# Stepwise mutation of a minibinder against a Thalassospira DUF1795 protein

The target was a DUF1795 domain-containing protein from Thalassospira, possibly a single domain of it.

Target sequence: MTIRKFALLCTISFAFALAGCSSKYRTDNHQVIETVAPGSSFYIMLPKDGIFGEINYMNSGQMLSNEVYRRLLPYSETVYRAENVEDLEEAFVRAAEKKLDFLIDPEILHWEDRATEWSGRPDRITIKYQAYQVDDKMLLVTSTLSASSKWATFGGDHPVDLLPVPTKQFVSSLLGKHLDIEQ

Starting binder sequence: QYEYRRRLRQEITDKYVESRRKYREALRNGGSEAEIEYLYRKTRELNEKYLELLQEDDEYEYYYYNQ

This is the structural model for those sequences.
């Protein structure tokens, strides 16, 4: 094996190892039936908290609701965040009473925090976002998006840090726009 | 079986999108009350079928990722 071939092999191996150190994002399901106009009003449901095994990740639902709120607010006339976990029918009633245009139903399908294991395994989330028109209760957008943290990170990352990218992608799809995140 | 479910999902999606488009056009253009009611009921039925299919797909994907 020549020095050039060995150096090339080492370079390729190093690049492959670095590819495993970045967060990964995946679209599992996605469909836009109809986009919504900017300057509309929204009701954001409070998701149930994520559970993995025996661990209840308290406030993870609030973290998801907050991220949806944060990304949606600049493009909205009014954004209301539900204070309690509701079923979809209850949320439609409340959104209609508040005369809001659209309902956002974010749901945690998977929420796994590996930071406390100190193993270098990634954190993982899977979020399902659905948007409905309130007046007819019909689906406008469905997105199921997954994310995992950097591989080989030890104790520094949390699942909440994965929320911005998929939530930006959902809001962009909902508005039919490419959104730049300034934060 | 995955391919069958994908084709079924696409078929229902296409029907729902088209039915909703017609319903929204009838509302915008002032269609007859009978036409609007028919399109509403058809679109609502397709919406319910689509939501059921999406829920089933989530369950299949959950099993796939957690094996």
């Amino acid at each position: 094996m020549t020095i050039r071939k060995f150096a090339l092999l080492c370079t390729i191996s190093f690049a492959f190892a670095l590819a495993g150190c970045s967060s990964k994002y995946r679209t599992d399901n996605h469909q836009v039936i109809e986009t919504v106009a900017p300057g509309s009003s929204f009701y954001i449901m409070l998701p149930k908290d994520g559970i993995f095994g025996e661990i209840n990740y308290m406030n993870s639902g609030q973290m998801l609701s907050n991220e949806v709120y944060r990304r949606l607010l600049p493009y909205s006339e009014t954004v209301y965040r539900a204070e309690n976990v509701e079923d979809l029918e209850e949320a439609f009633v409340r959104a209609a009473e508040k005369k809001l245009d659209f309902l956002i139903d974010p749901e945690i399908l998977h929420w796994e925090d590996r930071a406390t294991e100190w193993s270098g395994r990634p954190d993982r989330i899977t979020i399902k976002y659905q948007a409905y028109q309130v007046d007819d209760k019909m689906l406008l957008v469905t997105s199921t998006l997954s994310a995992s943290s950097k591989w080989a990170t030890f104790g520094g990352d949390h699942p909440v840090d994965l929320l911005p990218v998929p939530t930006k992608q959902f809001v962009s799809s909902l508005l039919g726009k490419h959104l730049d995140i300034e934060q | 079986q995955y391919e069958y479910r994908r084709r079924l999902r696409q078929e229902i999606t296409d029907k729902y999108v088209e039915s909703r488009r017609k319903y929204r056009e009838a509302l915008r253009n002032g269609g007859s009350e009978a036409e609007i009611e028919y399109l509403y009921r058809k679109t609502r039925e397709l919406n319910e079928k689509y939501l059921e299919l999406l829920q089933e797909d989530d369950e299949y994907e959950y099993y796939y990722y957690n094996q």

All structures and binding effects described here were computed, and none was measured in an experiment.

## Step 1: Arg20→Phe

Arg20, in the binder's first helix, formed salt bridges with target Glu34 and Asp136 and a hydrogen bond with Gln133. Replacing it with phenylalanine was predicted to impair binding. The ring lay against target Ile33 and Glu34, but the polar links vanished and the pose shifted, weakening the second helix's packing against Leu139 and Thr142. The bulky, rigid ring may have fitted poorly. The starting design remained the baseline.

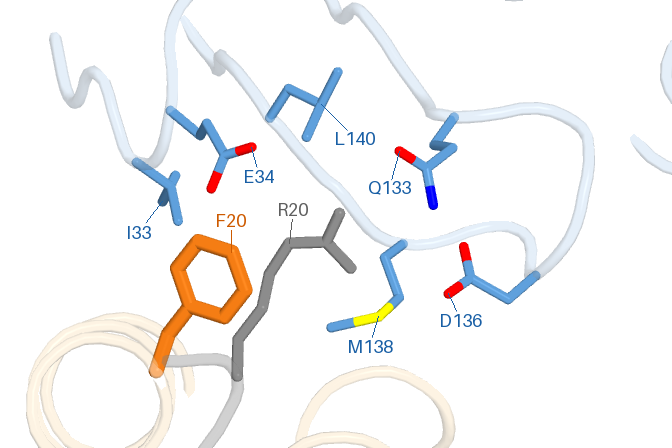
Arg20→Phe near target Ile33, Glu34, Gln133 and Asp136, with the old side chain gray, the new one orange and target residues blue. Dashes in these pictures mark polar contacts in a single prediction; the discussion ignores those that don't recur across predictions.

## Step 2: Arg20→Asn

The same arginine, with its links to target Glu34, Gln133 and Asp136, next became asparagine. This variant was expected to be a much weaker binder and was dropped. It could not be placed reliably on the target. Asparagine probably offered neither the reach for those polar partners nor nonpolar surface to compensate.

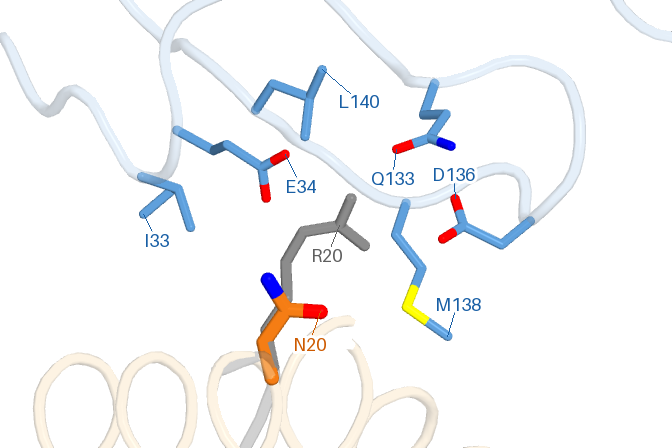
Arg20→Asn laid onto the baseline pose, near target Glu34, Gln133 and Asp136.

## Step 3: Glu61→Arg

Glu61, in the binder's second helix, sat close to the like charge of target Asp28. Reversing its charge was computed to be favorable, and the variant became the baseline. Arg61 rested against Asp28 without a defined salt bridge, so relief of repulsion was the likeliest explanation.

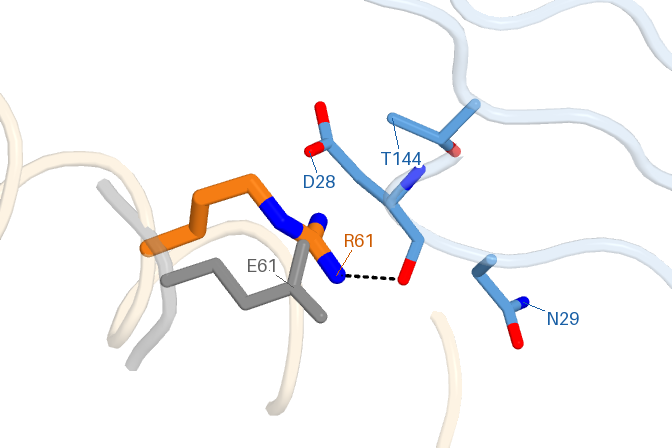
Glu61→Arg beside target Asp28, Asn29 and Thr144.

## Step 4: Thr13→Ile + Tyr65→Asp

Binder Thr13, in the first helix, touched target Gln31, while Tyr65, near the end of the second, leaned on and hydrogen-bonded to Thr126. The pair of mutations was predicted to boost binding, and both were carried forward. Ile13 reached target Ile33 as well as Gln31, whereas Asp65 only grazed Phe52 and His110. Added hydrophobic packing was a plausible cause, but neither mutation was tested alone.

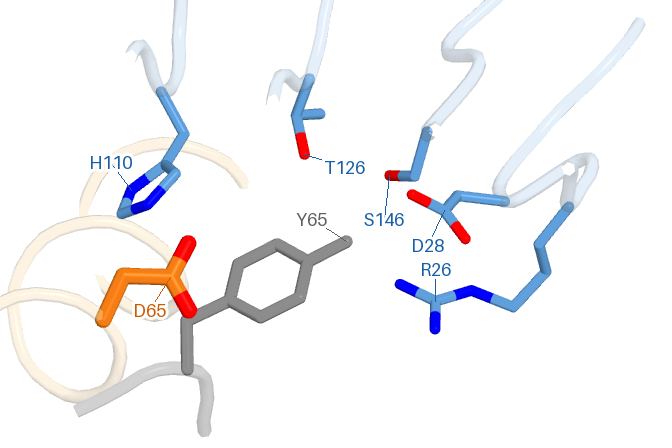
Tyr65→Asp with target Arg26, Asp28, His110 and Thr126.

## Step 5: Tyr16→Arg + Tyr23→Arg

In the binder's first helix, Tyr16 lay against target Ile33 and Met138 and hydrogen-bonded to the Leu139 backbone; Tyr23 just brushed Asp136 and Met138. Changing both to arginine was predicted to diminish binding sharply, and the baseline stood. No dependable pose emerged. Putting charges in place of rings beside a hydrophobic patch was probably costly, though the two effects could not be separated.

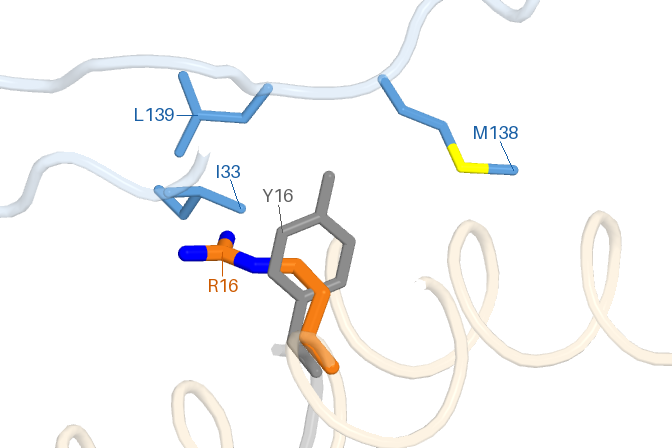
Tyr16→Arg laid onto the baseline pose, near target Ile33, Met138 and Leu139.

## Step 6: Arg44→Ile + Tyr50→Phe

In the binder's second helix, Arg44 hydrogen-bonded to the backbone of target Lys137 and touched Met138, while Tyr50 rested on Leu139 and Thr142. Together the mutations were computed to be strongly unfavorable, and neither was kept. Both new residues preserved the packing, but the Lys137 bond disappeared. Binder Arg20 also let go of target Gln133 and Asp136, amid other rearrangements. Removing polar groups may have hurt, although the contacts did not explain so large a drop.

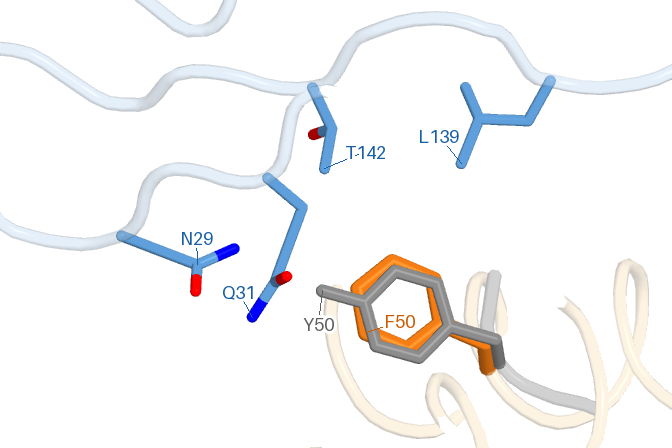
Tyr50→Phe among target Asn29, Gln31, Leu139 and Thr142.

## Step 7: Tyr40→Trp + Asn47→Asp

Tyr40 and Asn47, both in the binder's second helix, touched target Met138, and Asn47 also hydrogen-bonded to the Leu139 backbone. The double mutant was expected to be a far weaker binder and was set aside. Its position on the target was uncertain. Aspartate cannot donate a side-chain hydrogen bond as asparagine can, and tryptophan might have crowded Met138; either could have been responsible.

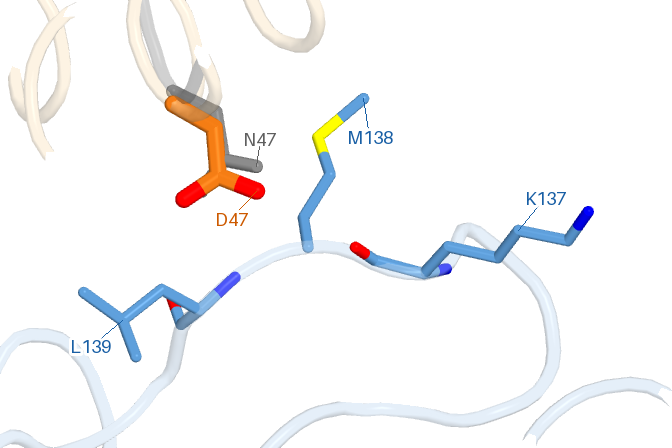
Asn47→Asp laid onto the baseline pose, beside target Lys137, Met138 and Leu139.

## Step 8: Asn47→Gln

Binder Asn47, with its Met138 contact and Leu139 backbone bond, was then lengthened by one methylene. This mutation was predicted to improve binding and entered the baseline. Gln47 hydrogen-bonded to the backbones of both target Lys137 and Leu139 and nestled against Met138 and Leu139. The extra reach apparently let the amide engage this strand more fully.

Elsewhere, binder Arg9 and Gln10 gained hydrogen bonds to target Asn29 and Gln31, respectively. Binder Ile13 lost touch with target Ile33, and Arg20 gave up its links to Gln133 and Asp136.

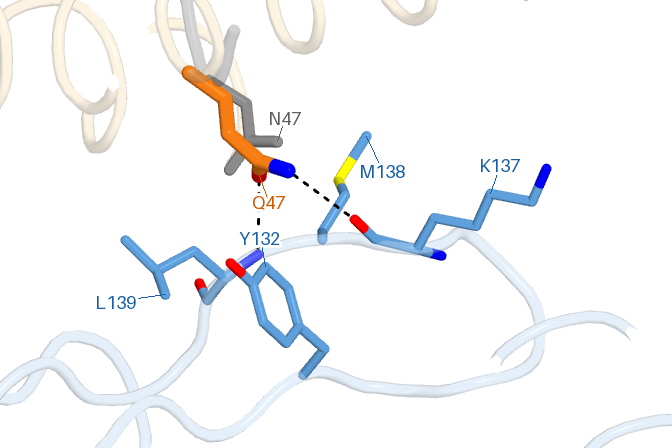
Asn47→Gln beside target Tyr132, Lys137, Met138 and Leu139.

## Step 9: Gln55→Asp

Gln55, in the binder's second helix, had no lasting contact with the target. Aspartate there was predicted to leave binding about the same and was not retained. It did form a salt bridge with target Lys128, but that lysine already paired with binder Asp58, so another partner perhaps added little.

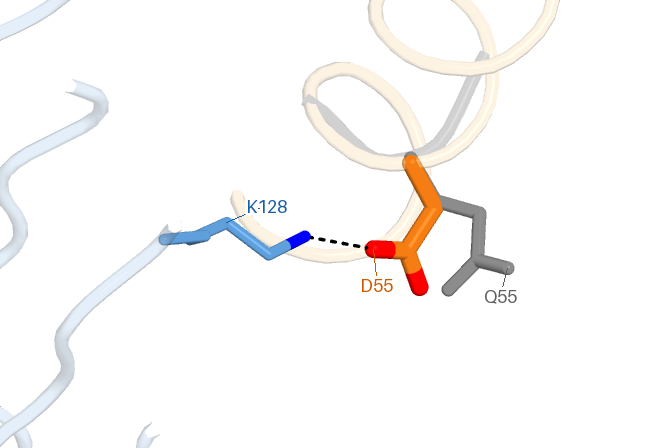
Gln55→Asp near target Lys128.

## Step 10: Arg9→Gln

Arg9, early in the binder's first helix, hydrogen-bonded to target Asn29. The switch to glutamine was computed to be roughly neutral, and arginine stayed. Gln9 made no stable contact, and binder Leu54 drew away from target Asn29 and Lys128. These interactions evidently carried little weight.

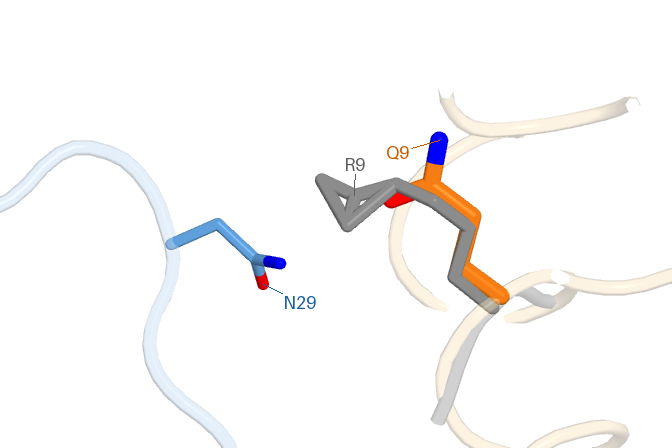
Arg9→Gln near target Asn29.

## Step 11: Glu48→Ala

Binder Glu48, in the second helix, had no consistent partner on the target. The alanine variant was expected to bind about equally well, so the baseline held. Alanine also stayed clear of the target, which probably explained the indifference.

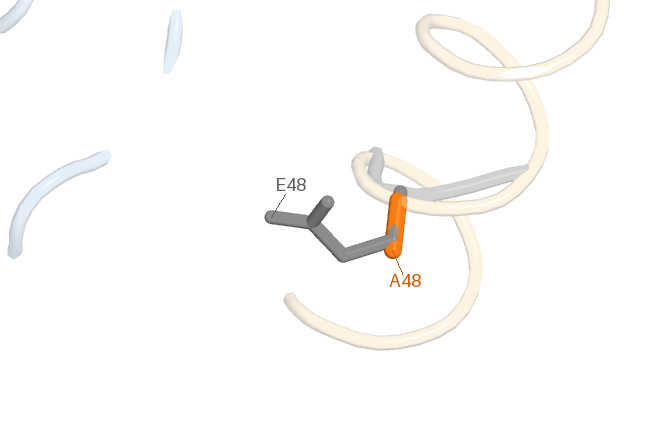
Glu48→Ala, with no target residue close enough to be drawn.

## Step 12: Tyr62→His

Tyr62, late in the binder's second helix, skimmed target Ile51, Gly53, Leu109 and His110. No real change in binding was predicted for histidine, and it was not adopted. His62 hydrogen-bonded to the Leu109 backbone, but a bond at the edge of the interface may merely have replaced one to water.

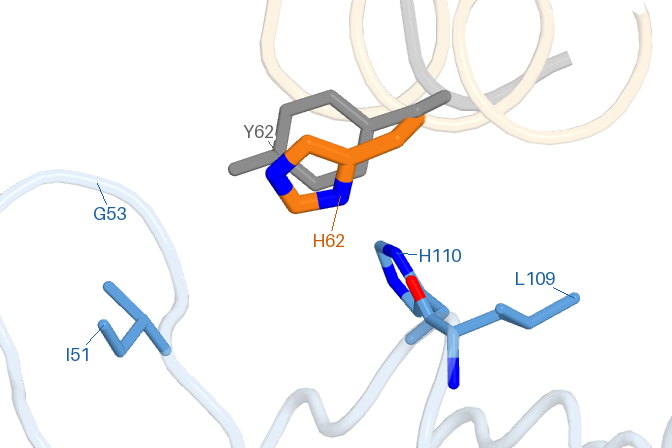
Tyr62→His with target Ile51, Gly53, Leu109 and His110.

## Step 13: Gln1→Asp

Gln1, at the binder's N-terminus, did not engage the target in any steady way. The mutation was computed to make little difference and was left out. Asp1 likewise found no partner, so its charge was presumably too distant to matter.

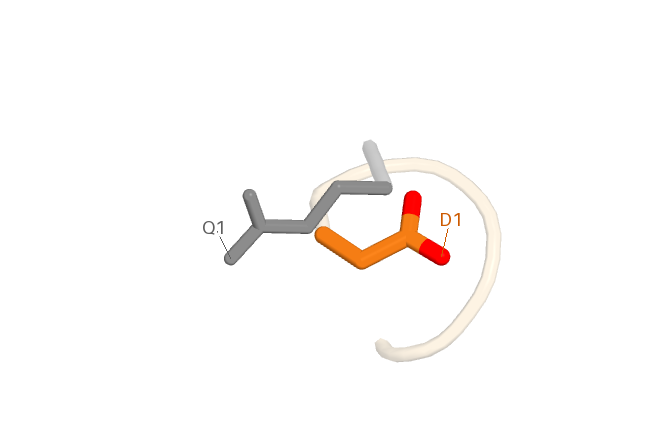
Gln1→Asp, with no target residue near enough to be shown.

## Step 14: Gln67→Glu

The binder's C-terminal Gln67 made glancing contact with target Arg121. With glutamate, predicted binding was essentially unchanged, as was the baseline. Glu67 formed no persistent contact despite its complementary charge, perhaps because the chain end was too mobile.

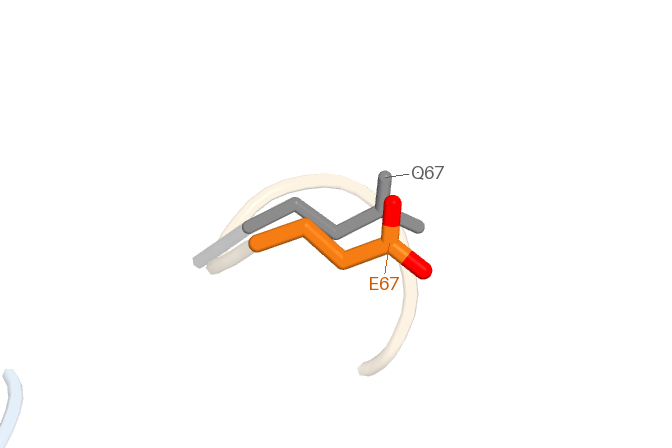
Gln67→Glu, with no target residue within drawing range.

## Step 15: Gln47→Tyr

Binder Gln47 hydrogen-bonded to the backbones of target Lys137 and Leu139 while touching Met138 and Leu139. Tyrosine was predicted to impair binding severely, so glutamine stayed. The ring added packing against target Tyr132 and kept the Lys137 bond, but lost the one to Leu139. Binder Arg20 also slipped off target Ile33 and Met138, while Arg44 gained contacts with Lys137 and Met138. The site seemed to need a slim amide able to bond to the Leu139 backbone, as both asparagine and glutamine had.

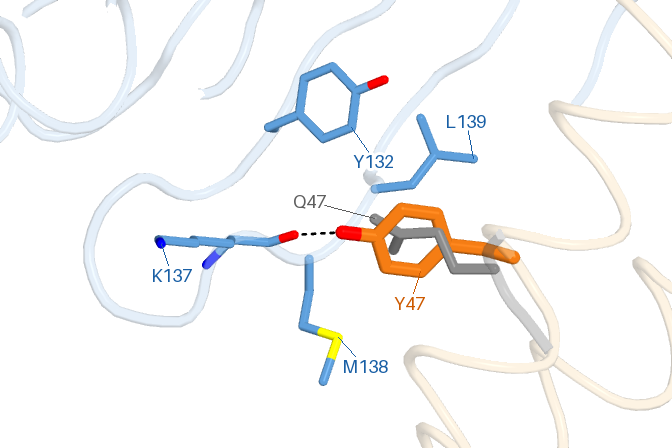
Gln47→Tyr beside target Tyr132, Lys137, Met138 and Leu139.

## Step 16: Arg20→Leu

In this baseline, binder Arg20 lay across target Ile33 and Met138 and formed a salt bridge with Glu34. The leucine variant was expected to be neither a stronger nor a weaker binder, and it was not taken forward. Leu20 kept only the Met138 contact, while binder Arg24 picked up target Gln133 and Asp136. Aliphatic packing and this neighboring arginine may have compensated. The phenylalanine and asparagine variants had been made on a different baseline, which limited the comparison.

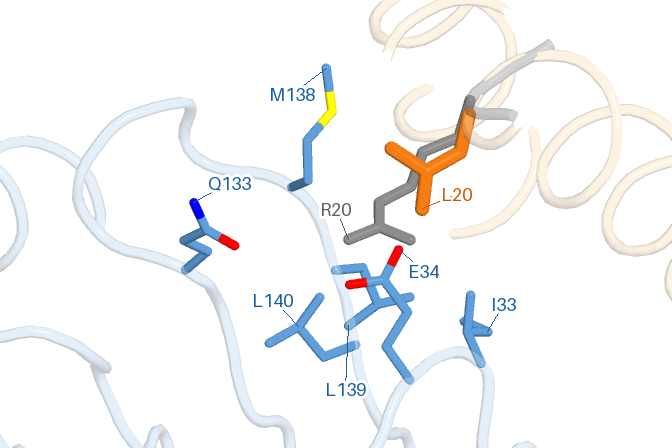
Arg20→Leu among target Ile33, Glu34, Gln133 and Met138.

## The resulting design

The best design was the baseline reached in step 8, carrying Thr13→Ile + Asn47→Gln + Glu61→Arg + Tyr65→Asp. It was expected to be a much stronger binder than the starting design, and its interface was modelled with confidence.

Final binder sequence: QYEYRRRLRQEIIDKYVESRRKYREALRNGGSEAEIEYLYRKTRELQEKYLELLQEDDEYRYYYDNQ

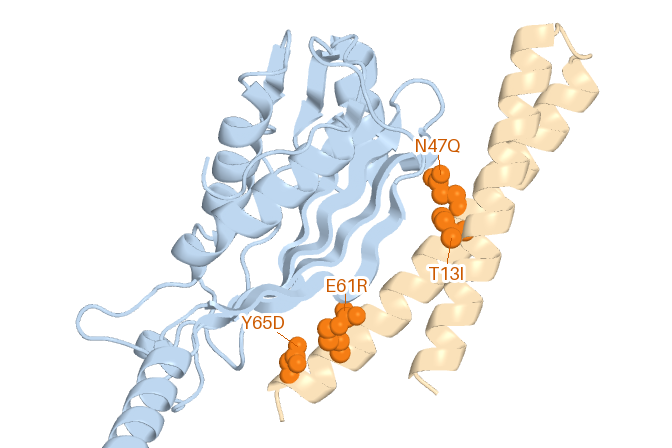
The final complex, with the target pale blue, the binder pale orange and side chains that differ from the start as orange spheres.

## What the predictions favored for this target

The interface centered on the target's Lys137–Met138–Leu139 strand and nearby Ile33. The predictions favored binders that covered these hydrophobic side chains while hydrogen-bonding to the strand's backbone. Binder position 47 gave the clearest lesson: glutamine was preferred to asparagine, and tyrosine was strongly disfavored. Binder Tyr16 combined the same kinds of contact, with Val17 covering target Ile33 and Tyr23, Tyr40 and Thr43 surrounding Met138.

At binder position 20, the predictions favored arginine facing target Glu34, tolerated leucine in the later baseline, and disfavored phenylalanine and especially asparagine. At position 61, beside target Asp28, they preferred arginine to an acid. Ile13 and Asp65 were supported only as a pair.

Combinations to avoid, on these predictions, were arginines at binder positions 16 and 23, Ile44 with Phe50, and Trp40 with Asp47. The mutations tried at positions 1, 9, 48, 55, 62 and 67 barely moved predicted binding, even when they added a salt bridge or hydrogen bond. The predictions favored a close fit along the central strand and relief of charge repulsion over extra polar contacts at the rim.